Client: My target is a YlxR domain-containing protein from unclassified Chloroflexota, possibly just one domain of it: MKHIPQRTCIACREVKPKRQLIRVVYSSATRIAEVDRSGRKPGRGAYLCSASSCWGKRLSKNRLEHVLRGRIGNENWADIVRSGAELTANVEERSLEVGDLE

The starting binder is this nanobody: EVQLQASGGGFVQPGGSLRLSCAASGATSNVLLMGWFRQAPGKEREFVSAIRGSPSGRHYYADSVKGRFTISRDNSKNTVYLQMNSLRAEDTATYYCAWIKATELDTVDFYWGQGTQVTVSS

Structure prediction before any mutation:
Amino acid sequence: MKHIPQRTCIACREVKPKRQLIRVVYSSATRIAEVDRSGRKPGRGAYLCSASSCWGKRLSKNRLEHVLRGRIGNENWADIVRSGAELTANVEERSLEVGDLE
Amino acid sequence: EVQLQASGGGFVQPGGSLRLSCAASGATSNVLLMGWFRQAPGKEREFVSAIRGSPSGRHYYADSVKGRFTISRDNSKNTVYLQMNSLRAEDTATYYCAWIKATELDTVDFYWGQGTQVTVSS
Repeated sequence: MKHIPQRTCIACREVKPKRQLIRVVYSSATRIAEVDRSGRKPGRGAYLCSASSCWGKRLSKNRLEHVLRGRIGNENWADIVRSGAELTANVEERSLEVGDLE
Repeated sequence: EVQLQASGGGFVQPGGSLRLSCAASGATSNVLLMGWFRQAPGKEREFVSAIRGSPSGRHYYADSVKGRFTISRDNSKNTVYLQMNSLRAEDTATYYCAWIKATELDTVDFYWGQGTQVTVSS
């Protein structure tokens, strides 16, 4: 039986396999949060479903700041929102279609 | 609360140009992003371009349209534009504008316009 790492989505609070989640990483050195597609960028990470609701109504800037332990300026927040909109427009349907068949 | 009217689509030959417009009405404060997505029949909706609502006005483009499309805005008219040059058959799609606003709870709301059809064919 293969163990699959699991993480909790900070927006909807559901536990899911890590590979089904999008990581947002915060660097204390740059004080910038960004989407981390590789999963390997250094820094404190938060995980979100690829569902659009988890990047919209279920996610607040304050919640993300709390989990990342860092302040996110308005310009940085706008970049994160754009990344979420782009990712959920393209990835959400793939995640749903591929979930059990990995 | 925000209503979006997209226009400017049409039929054009390859190499041609079109300019799309997206006019917003209603509560237009606290806008994070304004932009365009497109969807061809049988395909997923994909990101095309966006511009920030902030004074910085930073632009974003999908790789497939860089150098051919230009996004701009006119804040006095609450309107965002997409200038599409050097159009190709693969640009054929329904184009949807979107405005993304911050709520008072620091979440985001997405507002979508009705699509406008762009058809590129010889």

How does it sit on the target?

Consultant: All structures and effects here come from computation, not experiment. Numbering is sequential along each chain, with no antibody scheme.

The nanobody covers a largely helical site. Its L32 and L33 in CDR1 and I100 and V108 in CDR3 gather around target V81, while its F37, F47 and F110 lie along target A85, E86 and A89. On one side, binder R52, R58 and Y60 meet an acidic patch formed by target E75 and D79. On the other, CDR3 residues 106 to 108 run along the target from G56 to K61.

Client: What does T107H in CDR3 do?

Consultant: It is predicted to diminish binding. The threonine nestles against target K57, L59 and S60, whereas the histidine mutant cannot be placed reliably. The ring may fit this loop poorly. The starting design remains the current lead.

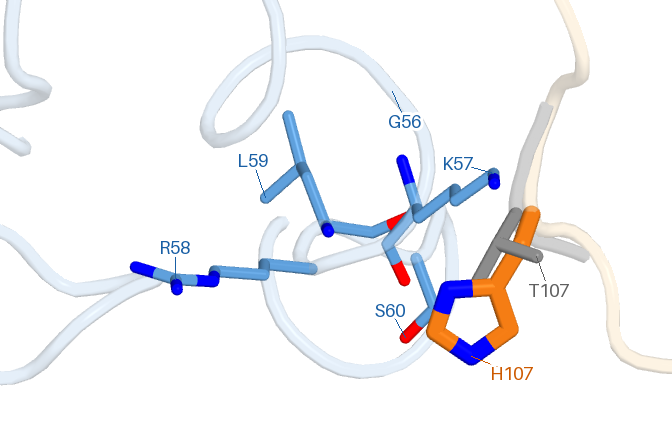
T107H beside target G56 to S60, with the old side chain gray, the new one orange and target residues blue. Throughout, dashed lines are the polar contacts of just the one model drawn; a bond that most other predictions lack is treated as absent in the text.

Client: And D109S, further along CDR3?

Consultant: Predicted binding is about the same. The aspartate only grazes target K57, and serine makes no lasting contact, so the charge seems to contribute little. The replacement is not kept.

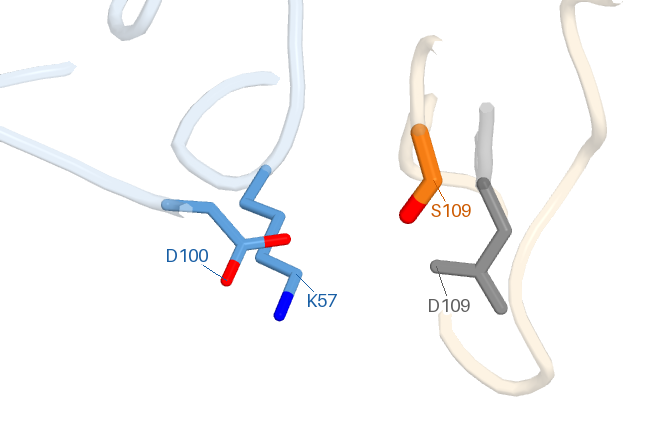
D109S with target K57 and D100.

Client: What about R58S in the binder's CDR2?

Consultant: The predicted effect is neutral, and the current lead stays. Serine gives up the salt bridge to target D79, and binder V108 loses its backbone hydrogen bond to target G56. Neither appears essential, perhaps because other residues also hold these parts of the site.

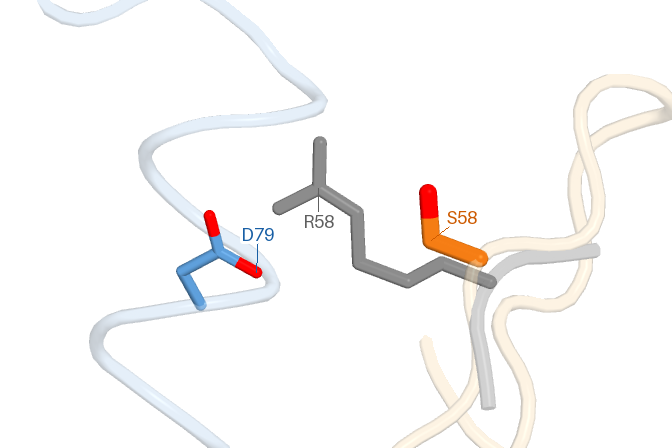
Binder R58S next to target D79.

Client: How does T107L fare?

Consultant: Its predicted effect is strongly negative. Threonine's packing on target K57, L59 and S60 gives way to a complex too uncertain to interpret. Leucine is larger and has no hydroxyl, and either difference could matter. T107 stays.

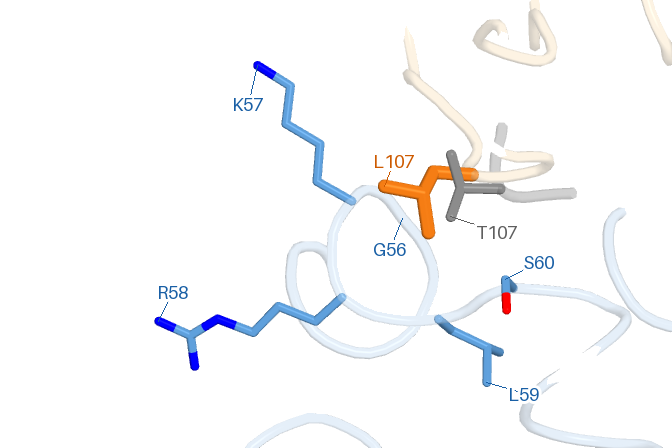
T107L alongside target residues G56 to S60.

Client: What happens with S56K in CDR2?

Consultant: Little changes in predicted binding, so it is set aside. Serine just brushes target E75, and lysine finds no steady partner despite its complementary charge. Elsewhere, gains such as binder F110 against target W55 come with losses such as binder L33 against target V81.

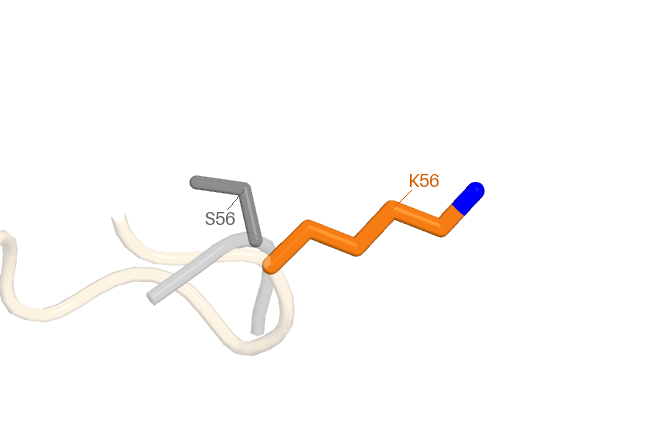
S56K, with the old binder laid onto the new pose and no target residue close enough to draw.

Client: And D106N in CDR3?

Consultant: This mutant is predicted to bind much like the current lead, which stands. Asparagine stops packing against target K61 but preserves the backbone hydrogen bond to it. A bond between backbones needs no particular side chain, which may explain the tolerance.

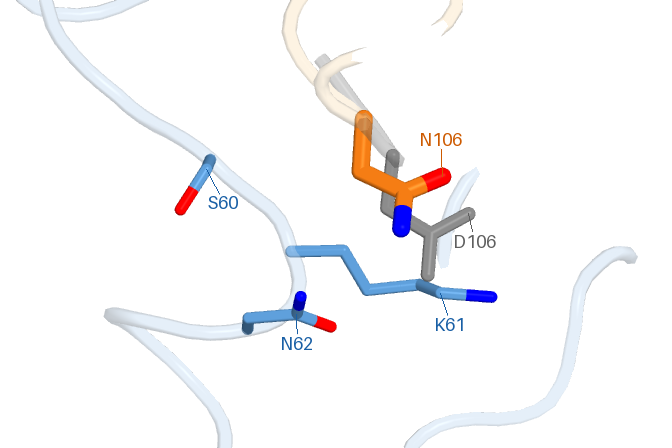
D106N with target S60, K61 and N62.

Client: What about S54D/D106F, in CDR2 and CDR3 together?

Consultant: The pair is predicted to diminish binding sharply and is dropped. Beforehand, binder S54 skims target E75 and binder D106 bonds to the backbone of target K61; afterwards there is no trustworthy pose. Aspartate might repel E75, or phenylalanine might crowd the area around K61, but the two replacements cannot be judged separately.

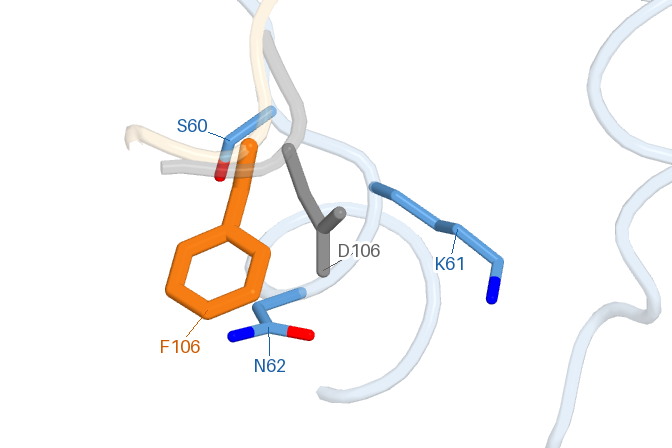
D106F with target S60, K61 and N62.

Client: What does I100L in CDR3 give?

Consultant: No appreciable change is predicted. Leucine rests on target V81 as isoleucine does, suggesting that either hydrophobic shape serves. Binder F110 picks up target W55, while binder D106 and V108 lose their packing on target K61 and G56, respectively. The current lead keeps I100.

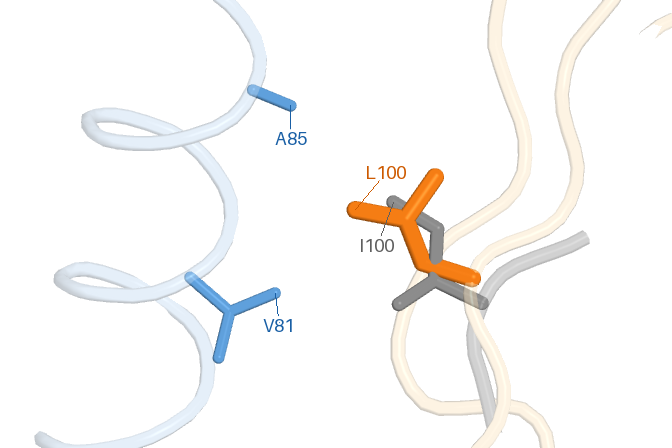
I100L near target V81 and A85.

Client: How about T107V?

Consultant: The predicted effect is negative, and large. No dependable pose replaces threonine's fit against target K57, L59 and S60, so T107 stays. Valine is nearly the same size and shape, with a methyl in place of the hydroxyl. That points to the hydroxyl, which histidine and leucine also lack, although the modelled contacts do not reveal its role.

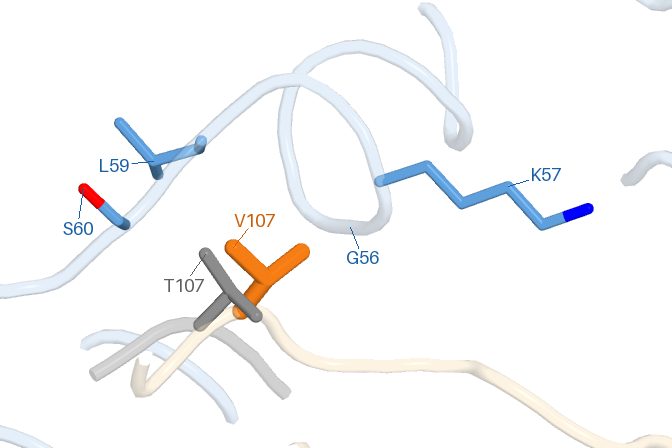
T107V beside target G56, K57, L59 and S60.

Client: And V108I, the next position along?

Consultant: Predicted binding is essentially level. Isoleucine retains valine's contacts with target G56 and V81, reaches target W77 and adds a backbone hydrogen bond to target K57. There seems to be room for the extra carbon, but additional contacts need not bring an advantage. V108 is retained.

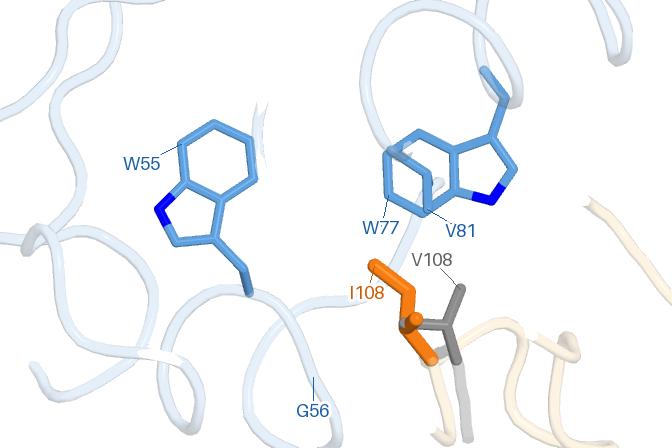
V108I among target W55, G56, W77 and V81.

Client: What comes of A102N/L105S, both in CDR3?

Consultant: Together they are predicted to boost binding, and this mutant becomes the current lead. Binder N102 lightly touches target W77, where alanine has no stable contact, and position 105 grazes target S60 either way. Binder D106 gains a hydrogen bond to the backbone of target N62, and binder V108 and F110 gain packing on target W77 and V81, respectively.

In exchange, binder L33 leaves target V81, and binder R52 and V108 lose hydrogen bonds to the target backbone. The more polar loop may settle differently, but neither replacement can take the credit alone.

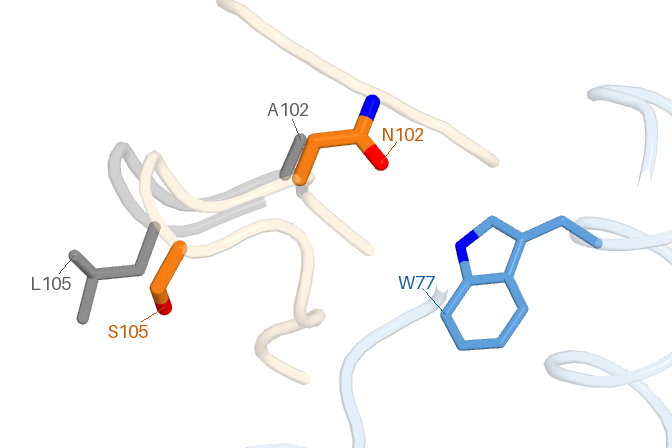
A102N/L105S with target W77, the old binder laid onto the new pose.

Client: Starting from that design, what does L32G in CDR1 do?

Consultant: It is predicted to diminish binding greatly. In the current lead, L32 covers target W77, A78 and V81, and with glycine the binder's placement becomes uncertain. Removing the side chain probably uncovers this hydrophobic patch and may loosen CDR1. Leucine stays.

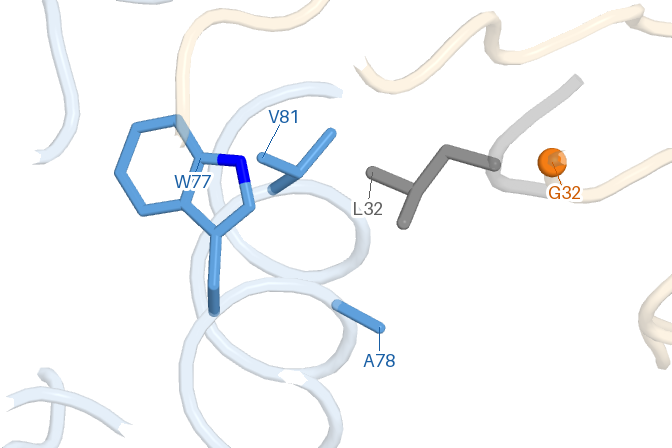
L32G with target W77, A78 and V81, the mutant laid onto the earlier design's pose.

Client: And its neighbour, L33R?

Consultant: A strongly negative effect is predicted, so the current lead is unchanged. Leucine lies against target A78 and R82, while the arginine mutant has no reliable pose. A long, positive side chain is plausibly hard to bury beside the target's own arginine.

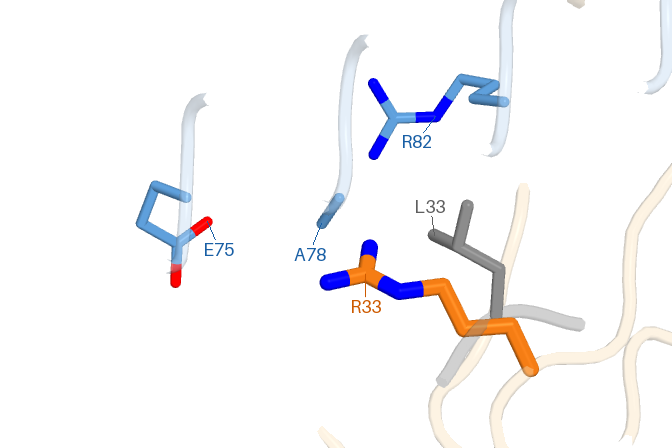
L33R near target E75, A78 and R82.

Client: How does D109S behave with A102N/L105S in place?

Consultant: Its predicted effect is again neutral, and it is not carried forward. Aspartate only skims target K57, and serine makes similarly faint contact with target K57 and E102. The position looks peripheral in both backgrounds.

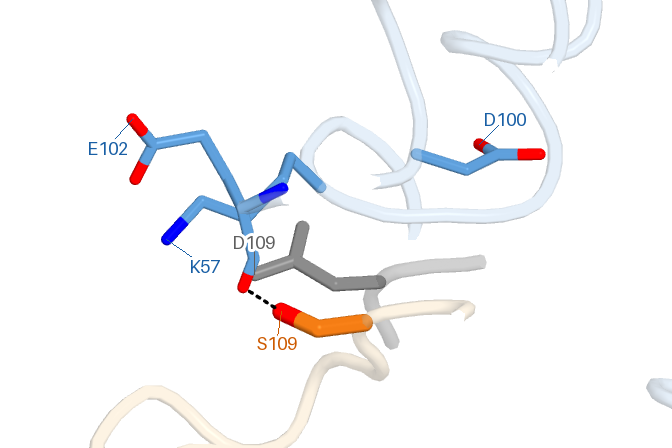
D109S with target K57, D100 and E102.

Client: What about T107I?

Consultant: This replacement is predicted to diminish binding substantially and is not kept. Isoleucine still meets target K57 and S60 but loses L59. Binder D106 also loses its hydrogen bond to target N62, amid mixed changes farther away. As with the other replacements here, the likeliest reading is that this loop suits a small side chain with a hydroxyl.

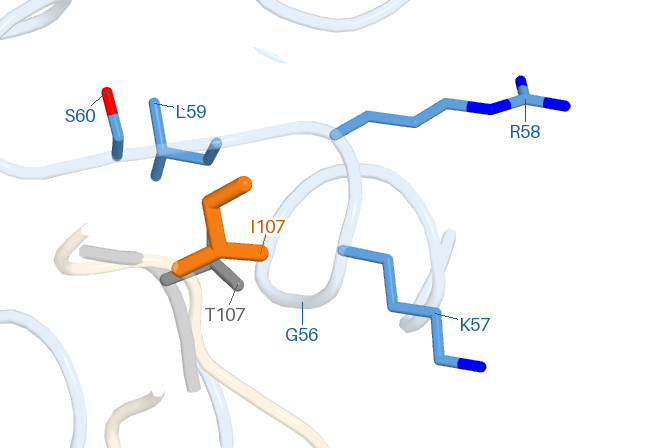
T107I against target residues G56 to S60.

Client: What does D106G do?

Consultant: The predicted effect is positive, and it joins A102N/L105S in the current lead. Glycine keeps the backbone hydrogen bond with target K61 and gives up aspartate's bond to target N62. Binder N102 now hydrogen-bonds to target W77 and binder F37 meets target A89, though binder L33 and F110 lose contact with target A78 and V81, respectively.

Glycine may permit a backbone shape that is harder for aspartate, asparagine or phenylalanine to adopt. The contacts alone do not settle the reason.

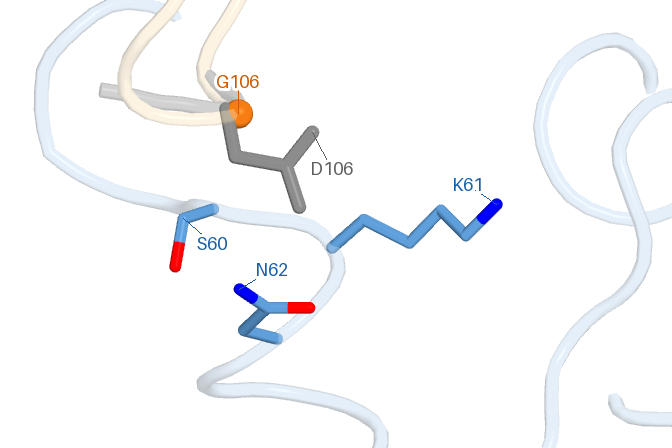
D106G with target S60, K61 and N62.

Client: And R52Q in CDR2?

Consultant: It is predicted to boost binding and is carried into the current lead. Arginine forms a salt bridge with target E75 and leans on target A78. Glutamine packs against both and hydrogen-bonds to the E75 backbone and to target D79. Binder L33 also regains target A78, and binder Y60 packs against D79. The shorter, neutral amide seems to fit closely enough to outweigh the lost charge pair.

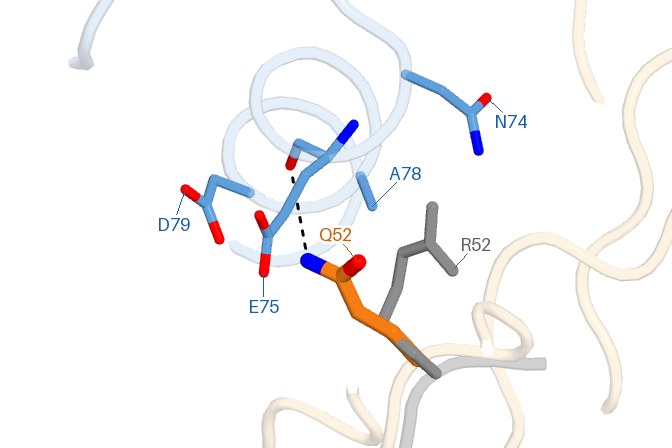
R52Q among target N74, E75, A78 and D79.

Client: Which design comes out best overall?

Consultant: The mutant R52Q/A102N/L105S/D106G: EVQLQASGGGFVQPGGSLRLSCAASGATSNVLLMGWFRQAPGKEREFVSAIQGSPSGRHYYADSVKGRFTISRDNSKNTVYLQMNSLRAEDTATYYCAWIKNTESGTVDFYWGQGTQVTVSS

Together, these replacements are predicted to boost binding greatly over the starting design, and the interface is modelled with confidence.

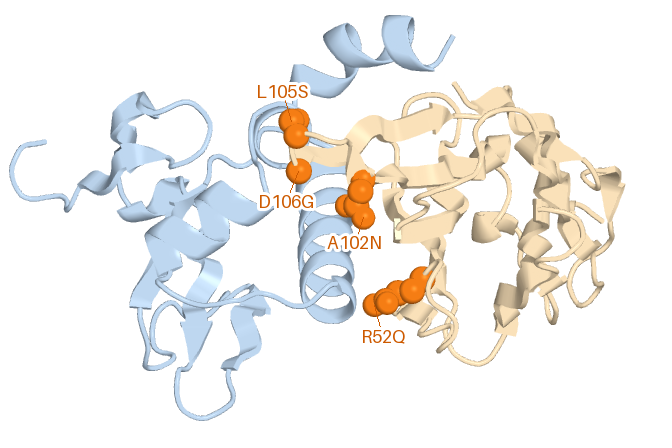
The whole final complex, with the target pale blue, the binder pale orange and the side chains that differ from the start as orange spheres.

Client: So what does this target want from a binder?

Consultant: The predictions favor hydrophobic cover over target W77, A78 and V81, supplied by binder L32, L33, I100 and V108. Similar aliphatic side chains are tolerated at 100 and 108, but glycine at 32 and arginine at 33 are strongly disfavored. Binder F37, F47 and F110 extend the cover along the helix, though no mutant tests them.

At target E75 and D79, they favor well-placed hydrogen bonds, with glutamine preferred to arginine at binder position 52. Positive charge alone seems to offer little, since adding it at binder 56 or removing it at binder 58 makes no clear difference.

In CDR3, they favor glycine at 106, bonded to the backbone of target K61, and the polar pair N102 and S105. Avoid the combination S54D/D106F, and keep the small, hydroxyl-bearing T107 against target K57, L59 and S60, where histidine, leucine, valine and isoleucine are all predicted to diminish binding.